Designing a minibinder against a YopX domain protein

How can a helical binder grip a site made largely of loops, where acidic side chains and exposed backbone lie among small nonpolar patches? Polar groups that lose their water need new partners, while nonpolar ones need a close fit. This is the problem posed by a YopX protein domain-containing protein from Bacillota.

Target sequence: MSLVEHTYRVFKSTWGIYIKIIAEHTSISNYNEQDGIIEVCEGLKLVFANKQIVGEDTIIDEDVIYLIEGLKKVSGQILSNSKYEKNTIIVIHSINIAPCDFQEEGLVAAMIEWASIAFGFEVPPIDVAFNKETNKYEFLY

Starting binder sequence: MREYFNELFREALREGSKEAFRELFQYIYRLYVNAGDDDKEFYFHLLPQLYHMFERYGFKRLLRNQ

This is the structural model for those sequences.
């Protein structure tokens, strides 16, 4: 199974969002028993290959819900394009962010784009706008 | 320029001390105060962004190092 690397980047202000995901997928049956396997939906699971530790250039545990949200939005396309069908687990090896350029909601978009590349399906470009009043990026799905 | 500040934050996070983060924010604030008009917007947005990241990551690192 090969790793897929995707960098999500948007820059519409003096700061932006930079998120790099390195992950792969395999059958749930081939994956060793490990704590931390997350059910995304029927037939689709998520796990981190390495323990996530608060530190340099990565996400925190509170961010995982955004990854799950992204995968749920495209779970039908994932399972339709997975050779493992409803026996699919996504194994995240790393997620890298930049301190100057990060907003948690970008993880949803980054995960969707990663999945579209890894499973070979198309998604419409995710609309994103910068709101100067709140100093935040707003995503439209 | 932003990669420079990314590395400063990474260094403060690696040190994991209150002093490291305090010095980082004081330094950036000084840059903001002294910046010309073209650069003030950059520093104006950089401070709250890095403070948000400090709240997410820095507090947890400091607690572990106590």
């Amino acid at each position: 199974m090969s790793l897929v690397e995707h960098t999500y980047r948007v820059f519409k202000s003096t700061w932006g969002i930079y998120i790099k995901i390195i992950a792969e997928h395999t059958s749930i049956s081939n994956y060793n028993e490990q704590d931390g396997i997350i059910e995304v939906c029927e037939g689709l699971k998520l796990v981190f290959a390495n323990k996530q530790i608060v530190g340099e250039d990565t996400i925190i545990d509170e961010d995982v819900i955004y990854l799950i949200e992204g995968l749920k939005k495209v779970s039908g396309q994932i399972l339709s394009n997975s050779k493992y069908e409803k026996n699919t687990i996504i194994v995240i090896h790393s997620i890298n962010i930049a301190p100057c350029d990060f907003q948690e909601e970008g993880l949803v978009a980054a995960m969707i784009e990663w999945a579209s590349i890894a499973f070979g399906f198309e998604v419409p470009p995710i609309d994103v706008a910068f709101n100067k009043e709140t100093n935040k990026y707003e995503f439209l799905y | 320029m932003r990669e420079y500040f990314n590395e400063l934050f990474r260094e403060a996070l690696r040190e994991g001390s209150k002093e490291a983060f305090r010095e980082l924010f004081q330094y950036i604030y000084r840059l903001y105060v002294n910046a010309g008009d073209d650069d003030k917007e950059f520093y104006f947005h950089l401070l709250p962004q890095l403070y948000h990241m400090f709240e997410r990551y820095g507090f947890k690192r400091l607690l572990r190092n106590q």

Every structure and binding outcome here is computed rather than measured. The 66-residue binder meets the target with helices 1 and 3, both touching the target loop around P99 and C100. Each candidate is made from, and compared with, the best design so far, called the reference. All changes are in the binder.

1. Are L13H and M53F harmful or helpful to the complex? Harmful, by prediction. In helix 1, H13 loses leucine's contact with target G55. In helix 3, F53 keeps target P99 but loses F102, and binder Q49 loses its hydrogen bonds to the backbone of both. A rigid ring may fit this loop less easily than flexible methionine. The starting design remains the reference.

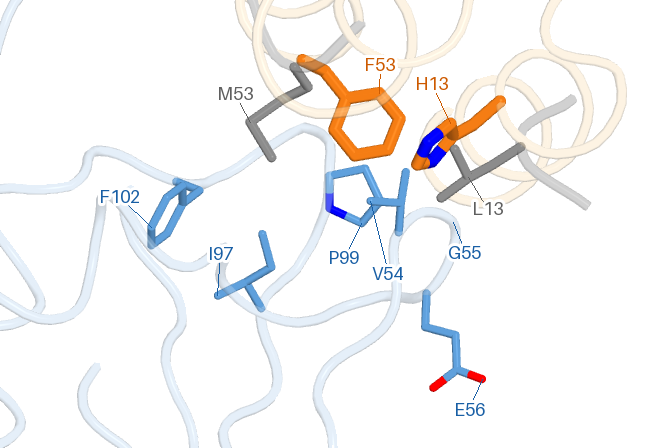
M53F and L13H near target G55, P99 and F102, with old side chains gray, new ones orange and target residues blue. Here and below, any dashes link polar atoms that lie close in one sampled model; a bond that most other predictions lack is treated as absent in the text.

2. Would P48I and K60Q make the binder hold the target any differently? Yes, more strongly in the prediction, and both are carried forward. I48 only grazes target N135, and Q60 gives up lysine's salt bridge to target E62, so direct contacts explain little. Removing a proline may steady helix 3, though neither change is tested alone.

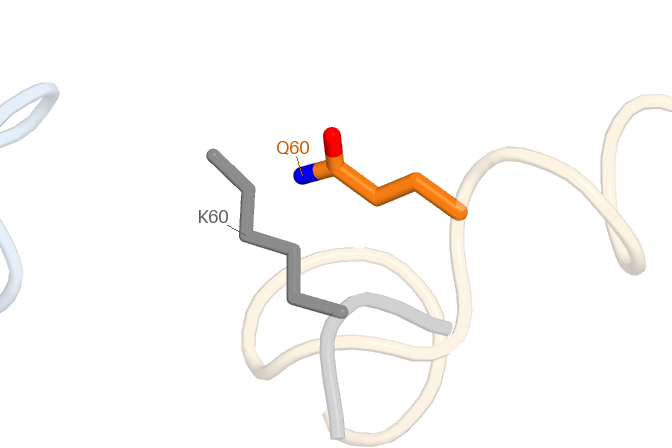
K60Q, with the old binder laid onto the new pose and no target residue near enough to draw.

3. Is the candidate with E41S and R56L better, worse or the same for binding? It is predicted to be far worse. S41 trades packing on target T14 for hydrogen bonding to N135. L56 still touches target I60 but cannot form arginine's salt bridges to D63 and E104. Leaving those acids unpartnered is a likely cost.

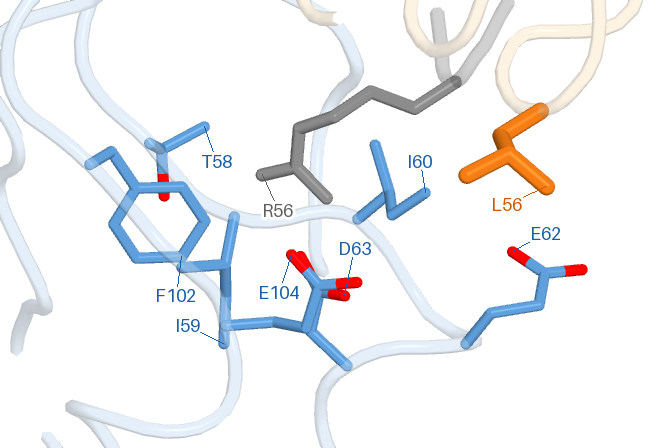
R56L beside target I60, E62, D63 and E104.

4. Is there any binding benefit from F9L and R14E? None; the pair is a predicted liability. L9 retains contact with target P99 and C100, though with a smaller side chain. Further along helix 1, E14 turns a salt bridge with target E56 into a meeting of like charges, which probably repel.

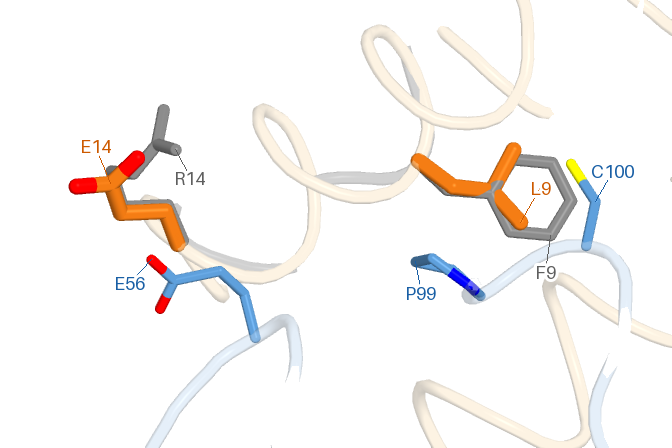
F9L and R14E with target E56, P99 and C100.

5. Say we build in F9V, R14K, L46Y and Q49L: gain, loss or no real change? A predicted loss. V9 no longer reaches target P99, K14 loses target E56, and Y46 leaves target C100. L49 stays against C100 but lacks the amide that bonded to the target backbone at P99 and F102. Any of these could contribute.

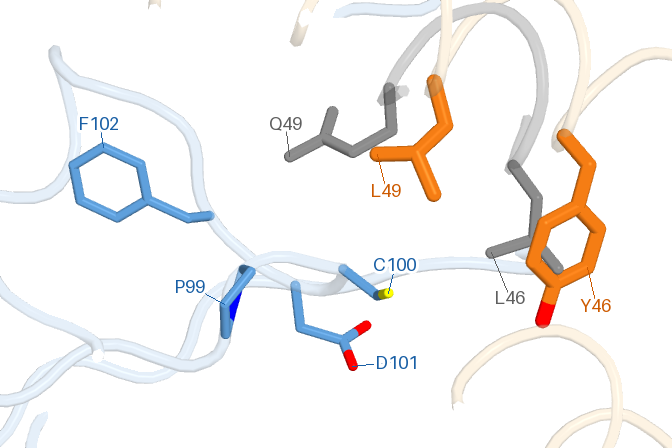
Q49L and L46Y beside the target loop from P99 to F102.

6. Do N6Y, E41H, L46I and R56Y harm or help the complex? They are predicted to harm it greatly. No reliable bound arrangement emerges, so the new contacts are unknown. In the reference, N6 bonds to the backbone of target C100 and R56 pairs with target D63 and E104, jobs that bulky, neutral tyrosines seem poorly suited to.

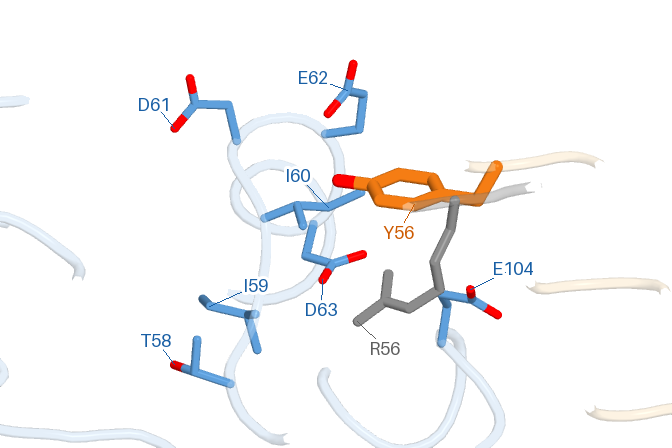
R56Y, laid onto the earlier design's pose, near target I60, D63 and E104.

7. Would F9N and R10I alter binding? Yes, it is expected to be much weaker. Small, polar N9 keeps target P99 but loses C100. I10 lies against target D57 and P99, without arginine's salt bridge to D57. Thinner nonpolar cover over the loop may matter, but its effect cannot be separated from that of the change at position 10.

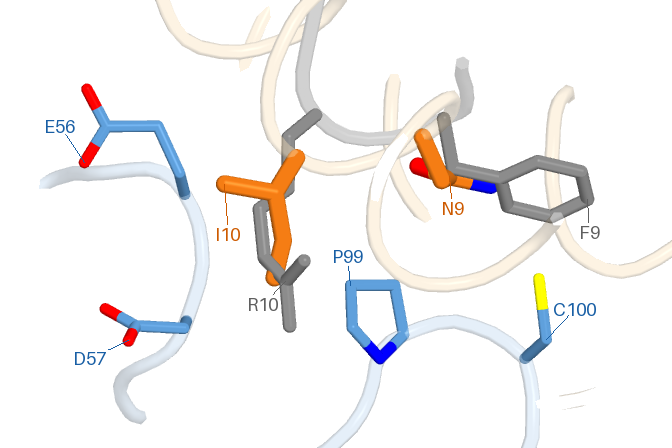
R10I and F9N with target E56, D57, P99 and C100.

8. With F42V and H45S, is binding better, worse or the same? Better, as modelled, and both changes join the reference. V42 still rests on target T14. S45 gives up histidine's hydrogen bonds to target W15 and C100, bonds to T14 instead, and stays against W15, which binder Q49 now also touches. Smaller side chains may let this stretch of helix 3 settle more comfortably.

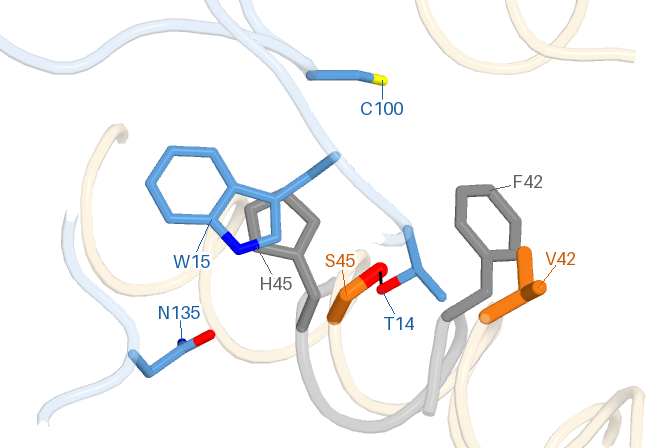
H45S and F42V among target T14, W15, C100 and N135.

9. Does binding benefit from R2P, F9L, L46V and M53V? No, they are a large predicted liability. P2 loses everything arginine supplied: packing on target F11, a hydrogen bond to the T14 backbone and a salt bridge with D101. L9 keeps its partners, but the shorter V46 and V53 lose target C100 and F102, respectively. New contacts from binder M1 apparently cannot compensate.

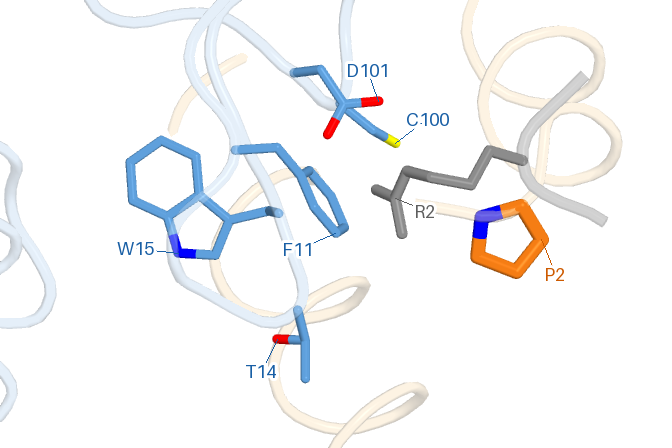
R2P near target F11, T14 and D101.

10. Suppose we introduce R10L and M53T: does binding gain, lose or hold steady? It loses, in the prediction. L10 lies along target E56, D57 and P99 but forfeits the D57 salt bridge. T53 swaps packing on target P99 and F102 for a hydrogen bond to the P99 backbone. Binder L13, R14 and Y57 also lose contacts with target G55, suggesting a looser hold on that loop.

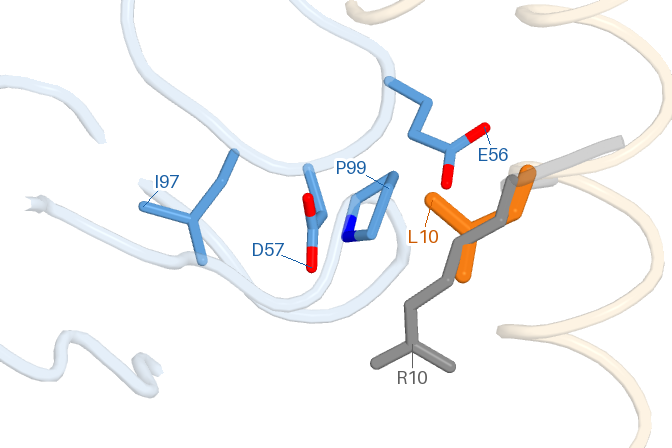
R10L with target E56, D57, I97 and P99.

11. Are R56P and R61I helpful or harmful? Very harmful, by prediction, with no dependable placement on the target. R61 only brushed target E62, so suspicion falls mainly on position 56. Proline there removes the charge that paired with target D63 and E104 and, lacking a backbone NH, probably disrupts helix 3.

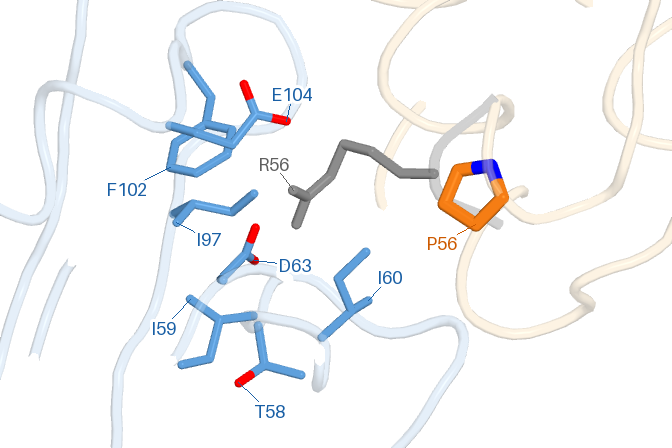
R56P, laid onto the earlier design's pose, near target I60, D63, F102 and E104.

12. Would the binder bind any differently with R2K and F5N? Yes, far more weakly in the model. K2 keeps the positive charge but has no lasting contact with target F11, T14 or D101, and N5 loses a faint touch on target C100. The binder shifts, and its N6 stops packing on target A98, P99 and C100. Arginine's flat, hydrogen-bonding head may offer something that charge alone cannot.

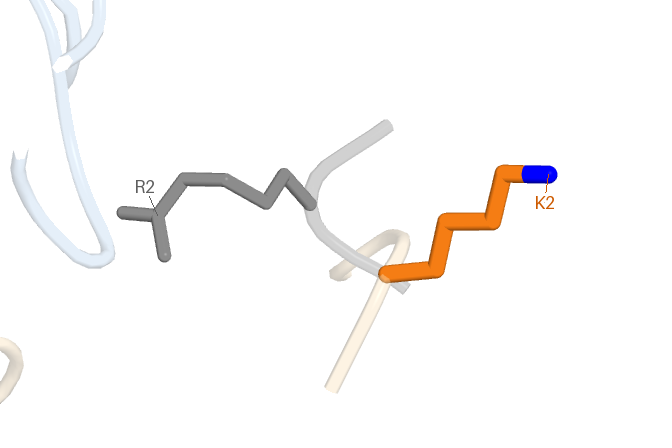
R2K, with the old binder laid onto the new pose and no target residue close enough to show.

13. Is a candidate carrying N6F, L13H, R14Y and R61Y better than the reference, worse or the same? Far worse, as computed. F6 spreads over target W15 and the P99 loop but cannot make asparagine's hydrogen bond to the C100 backbone. H13 keeps only target G55, Y14 loses the bonds to target G55 and E56, and Y61 finds no steady partner. Aromatic bulk seems a poor substitute for these polar links.

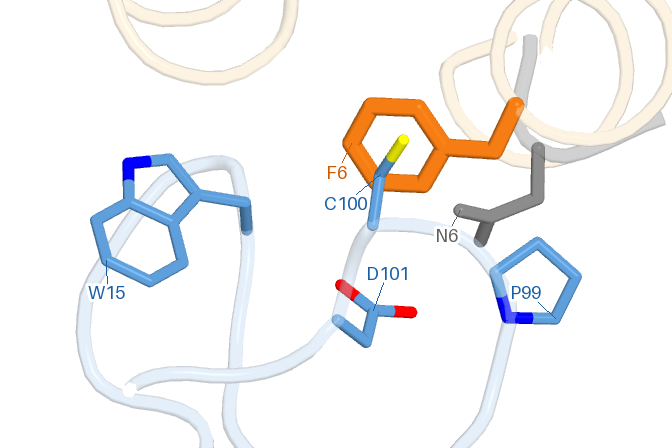
N6F near target W15, P99, C100 and D101, with the old binder laid onto the new pose.

14. Any binding benefit from F9R, M53I, R61K and R64D? None; they are a severe predicted liability, and the bound arrangement is too uncertain to read. F9 and M53 both covered target P99, whereas R61 and R64 had little or no contact. Placing a charge on that nonpolar patch is one plausible cause.

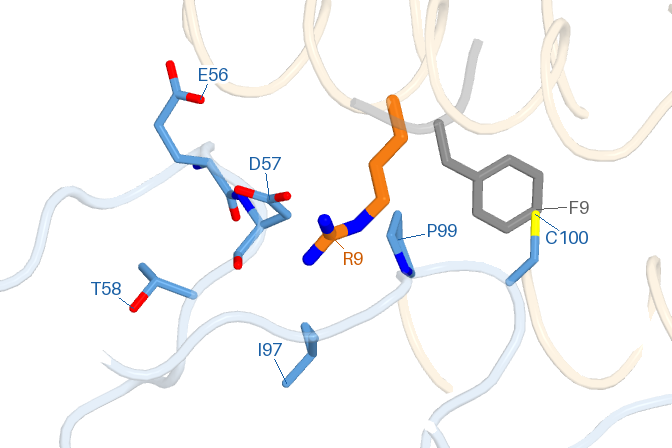
F9R, laid onto the earlier design's pose, near target D57, I97, P99 and C100.

15. Say we combine R10L, M53T, Y57W and F59I: gain, loss or no real change? A predicted gain, and all four are carried forward. L10 and T53 make the same contacts as in candidate 10. W57 surrenders tyrosine's hydrogen bonds to the target backbone and only skims V54, while I59 gains target E62. Binder Q60 now packs against target V54 and I60 and bonds to the D61 backbone. Since R10L and M53T lost against this same reference, Y57W and F59I together make the difference, perhaps by reseating the end of helix 3.

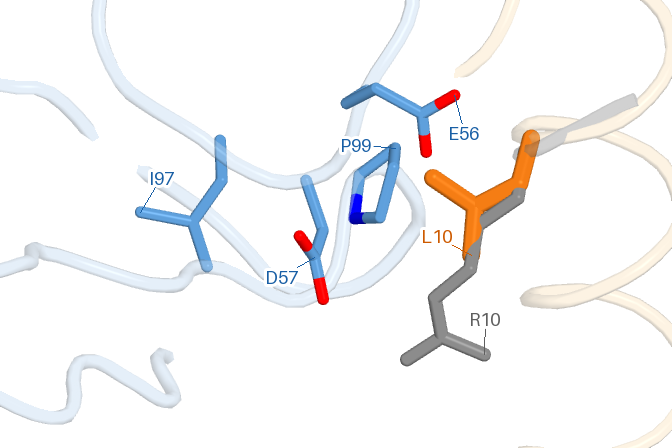
R10L beside target E56, D57, I97 and P99.

16. Do R2Y and L63H help or harm the complex? They harm it, by prediction. Y2 keeps a hydrogen bond to the target T14 backbone and packs broadly, but loses target F11 and the D101 salt bridge. H63 adds a hydrogen bond to target E62, which apparently does not make up for the missing arginine.

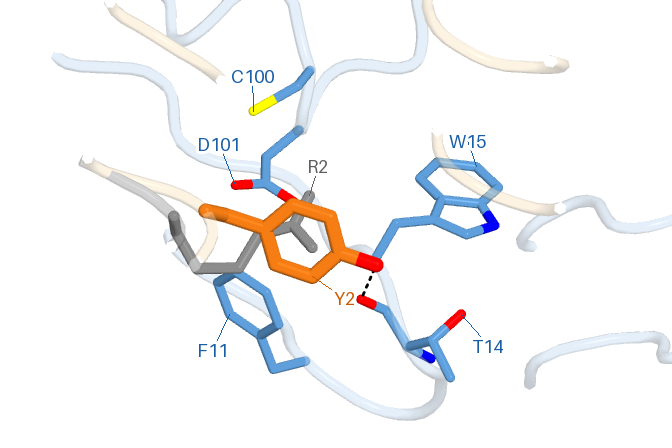
R2Y among target F11, T14, W15, C100 and D101.

17. Would Y43F, Y51E, L63K and R64E leave binding any different? No, it is predicted to be essentially unchanged, and the reference stands. Positions 43 and 51 have no lasting target contact before or after. K63 gains a salt bridge with target E62, while E64 loses arginine's bridge to target D61 and its bond to the Q52 backbone. These effects may roughly cancel.

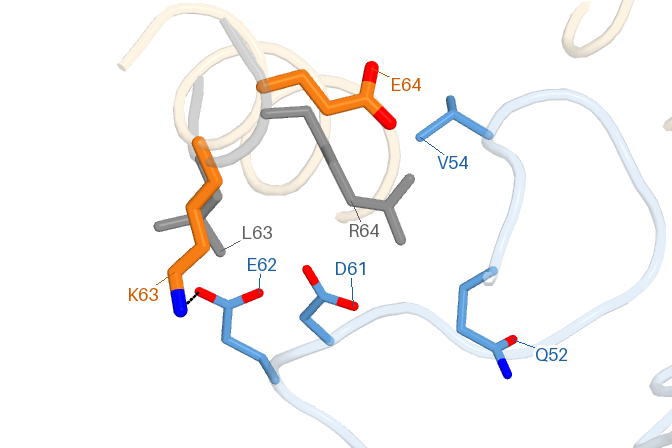
L63K and R64E with target Q52, V54, D61 and E62.

The best design is candidate 15, predicted to bind far better than the start and with a confidently modelled interface. It carries R10L, F42V, H45S, P48I, M53T, Y57W, F59I and K60Q.

Final binder sequence: MREYFNELFLEALREGSKEAFRELFQYIYRLYVNAGDDDKEVYFSLLIQLYHTFERWGIQRLLRNQ

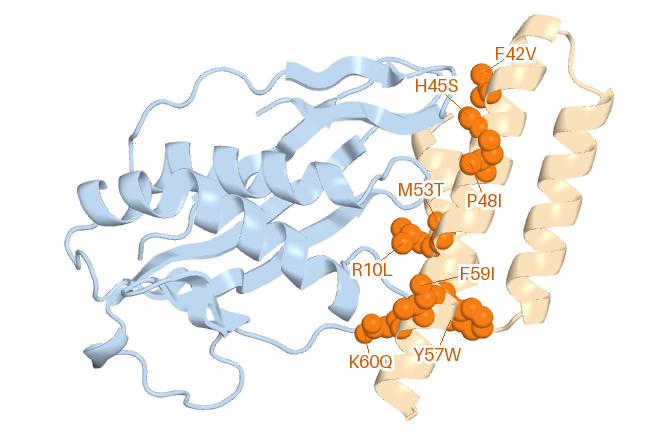
The final complex, with the target pale blue, the binder pale orange and side chains that differ from the start as orange spheres.

What does this target want from a binder? The predictions favor arginine at binder position 2, facing target D101, and at 56, facing target D63 and E104. Around target P99 and C100, they favor nonpolar cover from binder F9, L13 and L46, a compact polar N6, and Q49 bonding to the loop's backbone. These preferences are inferred from grouped changes.

Near target T14 and W15, the predictions favor the small binder pair V42 and S45. Binder L10 and T53 are favored only in company with W57 and I59, an arrangement in which binder Q60 and R64 engage target D61. Binder positions 43 and 51 appear tolerant.

The predictions argue against replacing either anchoring arginine (even with lysine at position 2), putting proline within helix 3, making position 9 polar or charged, crowding position 6 with a ring, or setting an acid at position 14 opposite target E56.